Minibinder design against Candida albicans ribosomal protein eL38

The starting design is a 76-residue minibinder that lays its first helix across the strands of its target, the large ribosomal subunit protein eL38 of Candida albicans.

Target sequence: MAREIKDIKEFVELARRSDIKSAIVKVNAKVNANGKKFKQTKFKVRGSRYQYTLVVNDASKAKKLQQSLPPTLKITNL

Starting design: DENYIIHTITATLKSGAVFEGVFVRKENGDAVEAIPFDISGSEKEREIVRERLFIAEAILDDDDNIEKVKEYFANN

At the center of the interface, binder F54 rests against target A23, I24, K44, V45, R46 and Q51. Binder I55 and A58 also cover target I24, and binder I59 meets target L78. Around them, binder E47 and E51 form salt bridges with target R46, E57 with target K44, D61 with target K42 and K44, and D62 with target K30.

All structures here are modeled, so every effect on binding is a prediction, not a measurement. Residues belong to the binder unless marked as the target's.

Step 1. V32P, D38F and E57S together rank better than the starting design and are carried forward. On the first helix, S57 gives up the salt bridge to target K44 and only grazes target Q51. Loop position 32 and strand position 38 make no lasting target contact before or after. Elsewhere E33 gains contact with target M1, while I59 leaves target L78. No single substitution can be credited.

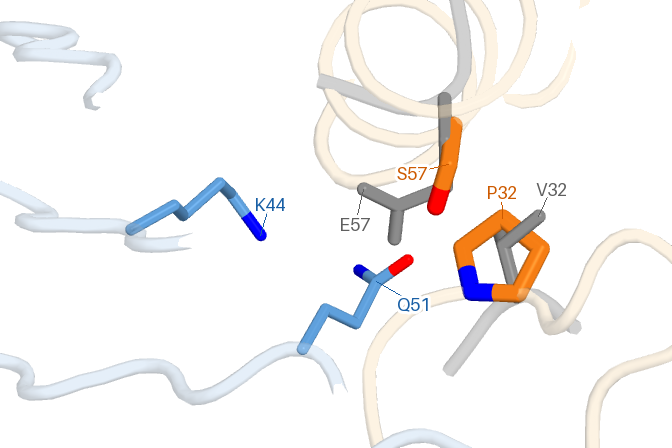
E57S and V32P with target K44 and Q51, showing old side chains in gray, new ones in orange and target residues in blue. Here and below, any dashes link polar atoms that lie close in one sampled model; only those that persist from model to model count as bonds in the text.

Step 2. S57I is predicted to impair binding, so serine stays. Isoleucine brushes target Q51 just as serine does, which suggests that the added hydrophobic bulk finds little to settle against.

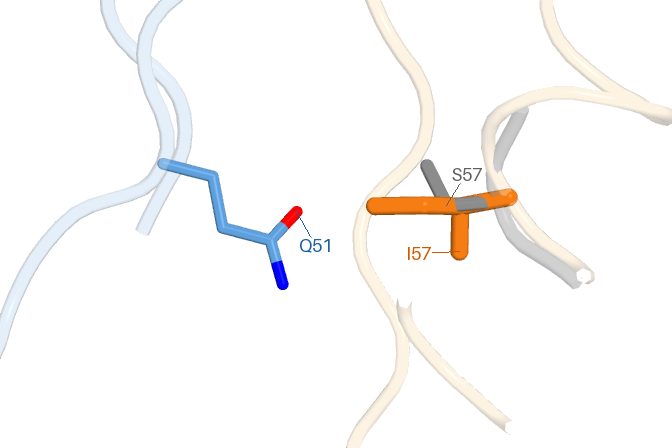
S57I beside target Q51.

Step 3. With R50Q and F54L, the design ranks far worse, and both are dropped. Beforehand, R50 lightly touches target R46 and F54 fills the central patch; afterward, the binder cannot be placed reliably. Losing the broad aromatic ring is a likely cause, though the two helix substitutions are not separated.

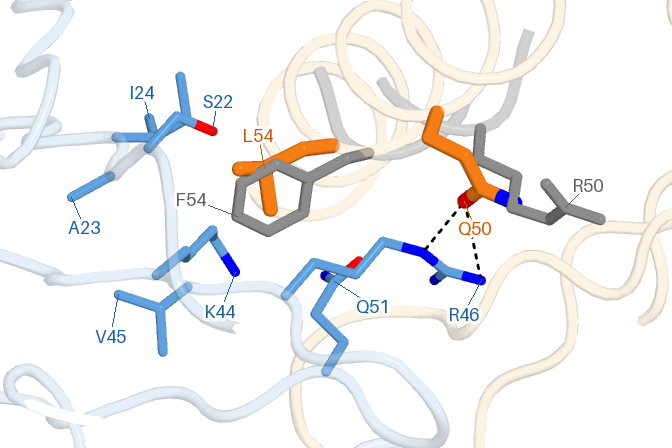
F54L and R50Q with target S22, A23, I24, K44, V45, R46 and Q51.

Step 4. E33K leaves predicted affinity about the same and is not kept. Either side chain on this strand lies against target M1, so the contact appears indifferent to the sign of the charge.

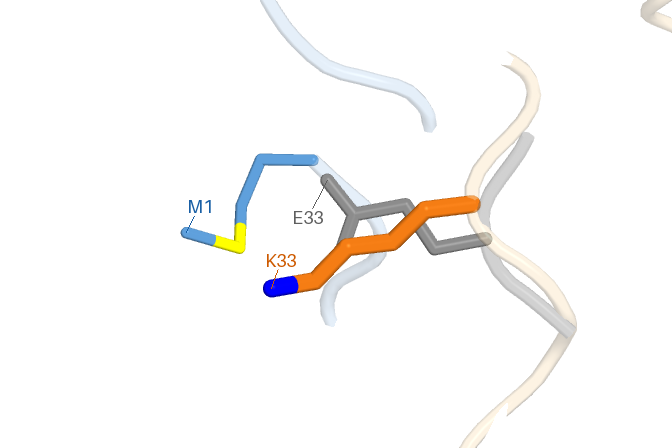
E33K next to target M1.

Step 5. F54E is computed to be highly unfavorable and is discarded. No dependable binding arrangement remains. Although target K44 and R46 are basic, the patch probably needs a ring to cover their hydrocarbon stems along with target I24 and V45, and a carboxylate is costly to bury there.

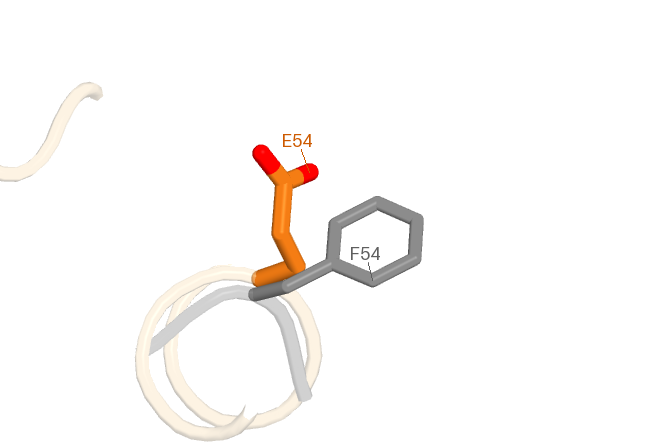
F54E, with the old binder laid onto the new pose.

Step 6. V22T and I66Y rank far better, and both join the best design so far. Neither position, on the second strand and second helix respectively, holds a target contact before or after. Elsewhere I59 returns to target L78, and D61 gains packing and a backbone hydrogen bond with target K26. The effect may be indirect, through the binder's shape or seating, and cannot be assigned to either substitution.

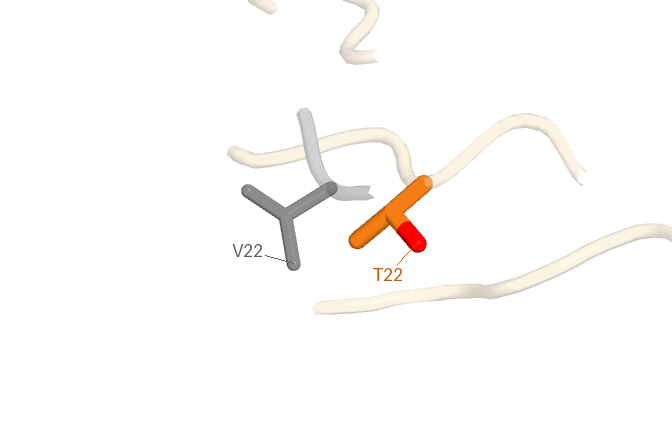
Close-up of V22T.

Step 7. Predicted affinity is far lower with I9V, P32V and F38M, and none is kept. V32 skims target A2 and Q51, where proline had no stable contact, while strand positions 9 and 38 stay off the interface. D61 loses its packing against target K26 and K42 and its hydrogen bond to target N28. A loop less rigid without proline could contribute, as could altered packing within the binder.

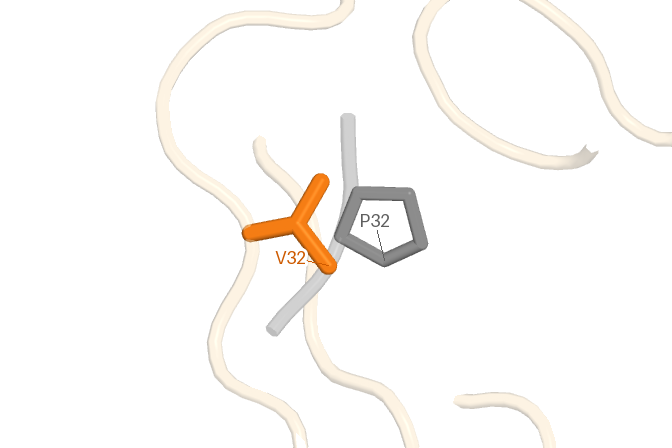
P32V, with the old binder superposed on the new pose.

Step 8. A31H, F54M and I59W are predicted to impair binding severely and are set aside. In the loop, H31 trades alanine's faint touch on target K44 for contact with target T53 and a hydrogen bond to target E4. However, M54 lacks the ring's contact with target K44, W59 only grazes target K26 and L78, and E51 loses its bonds to target S22 and R46. The losses along the helix seem to outweigh the gains.

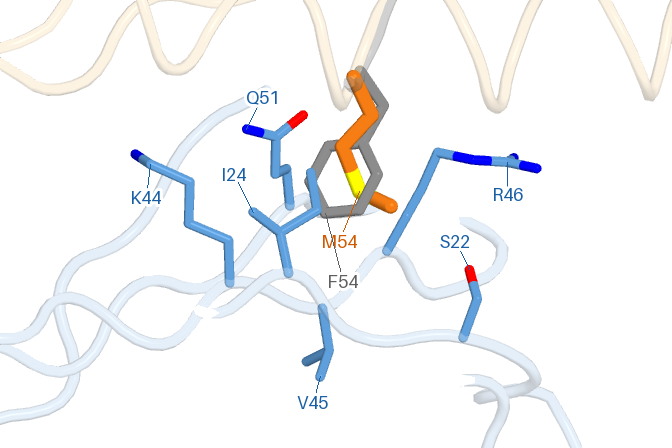
F54M among target S22, I24, K44, V45, R46 and Q51.

Step 9. The combination of A34G, S42T and V49L ranks far worse and is dropped. None of these positions, in a strand, a loop and the first helix, engages the target in either form. Yet I59 parts from target L78 and D61 from target K26, suggesting an indirect shift in how the binder sits.

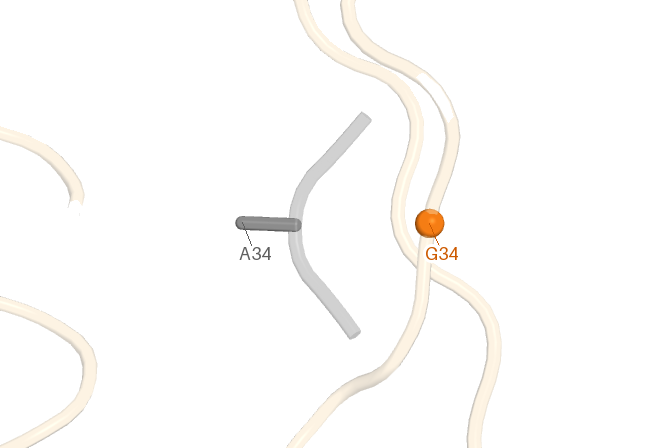
A34G, with the old binder overlaid on the new pose.

Step 10. F19A gives far lower predicted affinity, so phenylalanine remains. Neither residue has a lasting target contact, but removing a large ring from the second strand may hollow out the binder's core. At the interface, D61 and D62 both lose contacts with target N28.

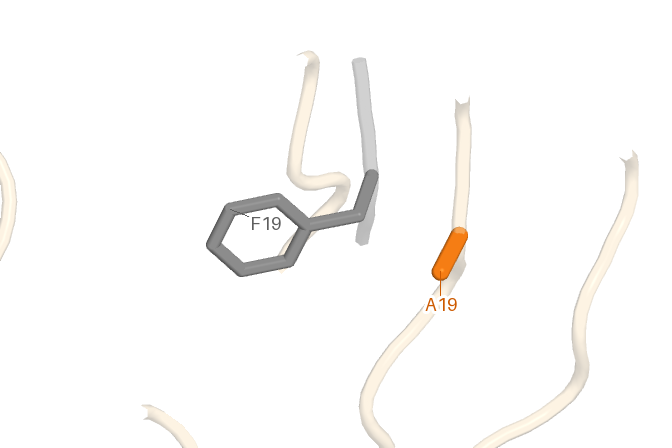
Close-up of F19A.

Step 11. A34G alone is computed to be strongly unfavorable and is not adopted. Position 34 stays off the interface, yet D61 loses packing against target K26 and K44 and its hydrogen bond to target N28. Flexible glycine plausibly loosens the third strand, and it could by itself account for step 9.

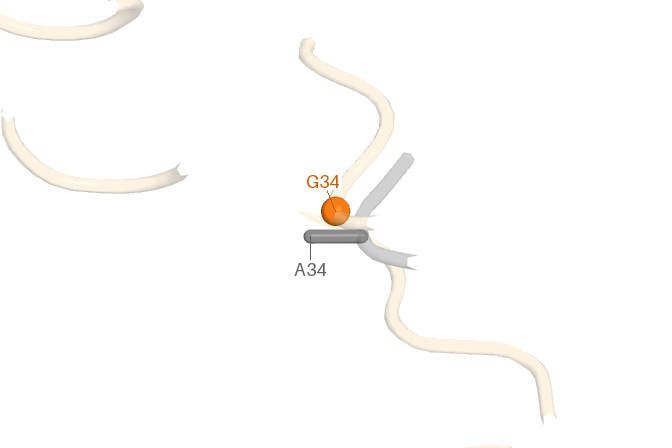
Close-up of A34G.

Step 12. A58F with D61S ranks far worse, and the pair is discarded. A58 fits closely against target I24 and K44, while D61, in the following loop, ties together target K26, N28, K42 and K44. The new design has no trustworthy placement. Phenylalanine may crowd the helix off the surface, and serine cannot form the salt bridges; either could be responsible.

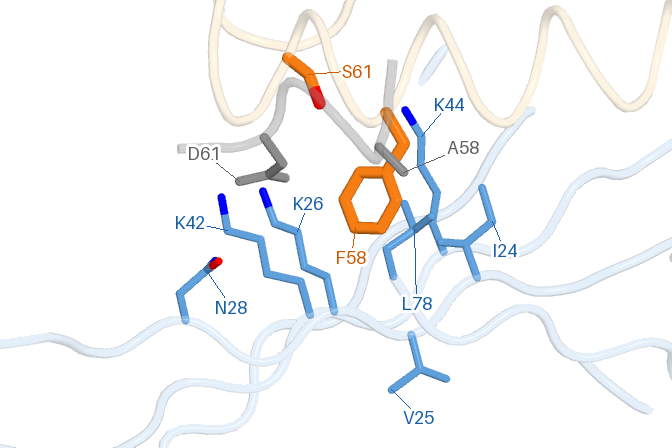
A58F and D61S with target I24, V25, K26, N28, K42, K44 and L78.

Step 13. N3D, A31V and E51D are predicted to impair binding greatly and are left behind. D51 retains glutamate's bonds to target S22 and R46 and adds a salt bridge to target K74. In the loops, position 3 remains uninvolved and position 31 marginal. D61, however, loses its hydrogen bonds to target K26 and N28. The shorter acid may tug the helix out of position, but its role is not isolated.

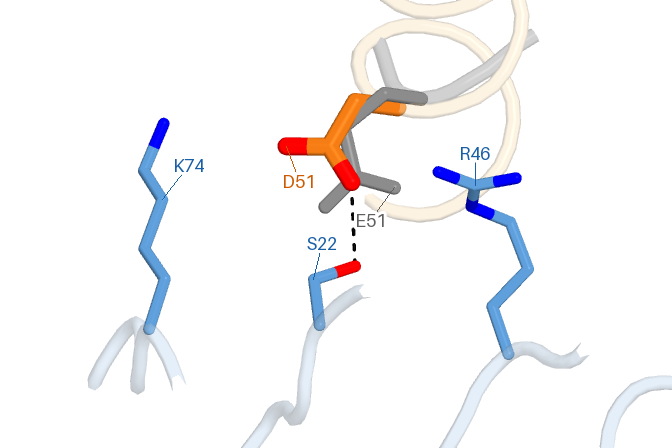
E51D with target S22, R46 and K74.

Step 14. P32I and A34S lower predicted affinity sharply, and neither is retained. I32 gains a glancing contact with target A2, while S34, like alanine, makes no stable one. D61 and D62 lose contacts with target N28, perhaps because the altered loop and strand support the binding face differently.

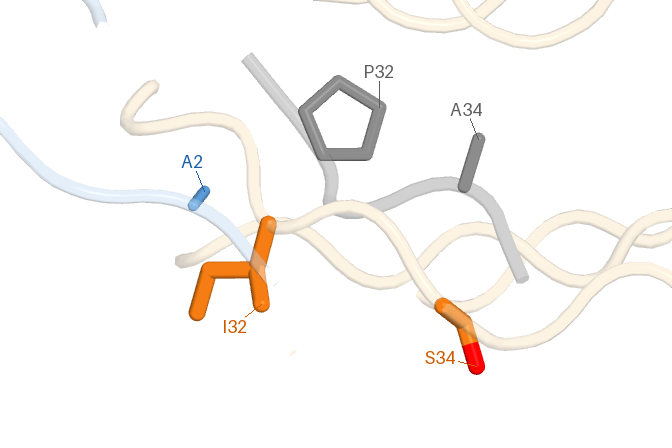
P32I and A34S near target A2, with the old binder laid onto the new pose.

Step 15. Together, E33Y, E51L and F54E rank far worse and are dropped. The binder no longer has a reliable position on the target. E33 had only brushed target M1, but leucine cannot reproduce the polar bonds of E51 to target S22 and R46. F54E was enough to cause a similar result in step 5.

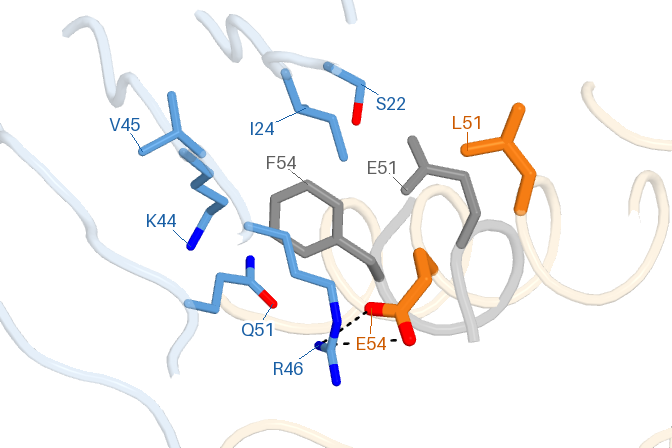
F54E and E51L with target S22, I24, K44, V45, R46 and Q51.

Step 16. F37R is predicted to improve binding and enters the best design so far. Neither side chain at this third-strand position holds a target contact, so the contacts do not explain the gain. If the site is exposed, arginine may suit the solvent better than phenylalanine.

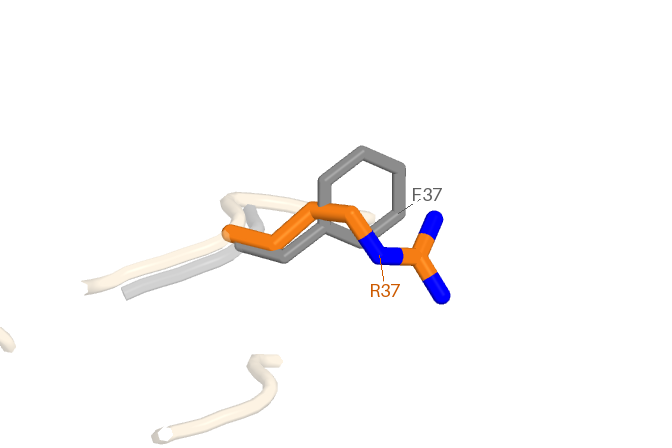
Close-up of F37R.

The overall best design carries V22T, V32P, F37R, D38F, E57S and I66Y. It ranks far better than the start, and its interface is predicted with confidence.

Final design: DENYIIHTITATLKSGAVFEGTFVRKENGDAPEAIPRFISGSEKEREIVRERLFIASAILDDDDNYEKVKEYFANN

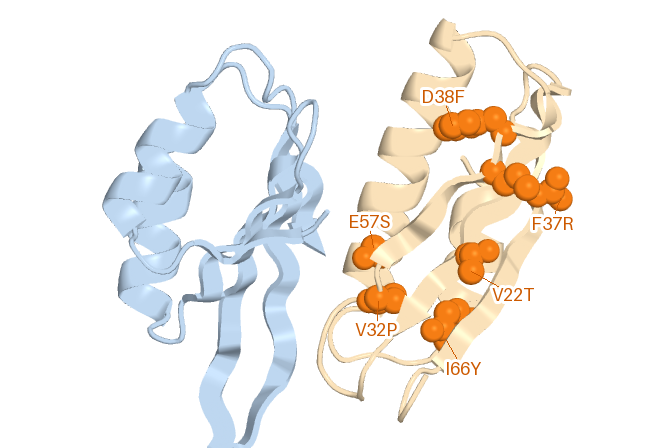
The final complex, with the target in pale blue, the binder in pale orange and side chains that differ from the start as orange spheres.

For this target, the predictions favor a helix with a hydrophobic center and acidic ends. The center uses aromatic F54 on the patch around target I24 and V45, small A58 close to the surface, and aliphatic I55 and I59 against target I24 and L78 respectively. At one end, E47 and E51 pair with target R46. At the other, D61 engages target K26, N28, K42 and K44, and D62 pairs with target K30. From a separate loop, D30 adds a salt bridge to target K42.

The predictions argue against an acid at position 54, glycine at 34 and alanine at 19. Less directly, from grouped substitutions, they disfavor aliphatic replacements for F54, bulky rings at 58 or 59, and replacing P32, E51 or D61. Positions away from the interface matter too: many designs that rank far worse lose D61 contacts without any substitution there, so a favored scaffold is one that keeps this aspartate seated.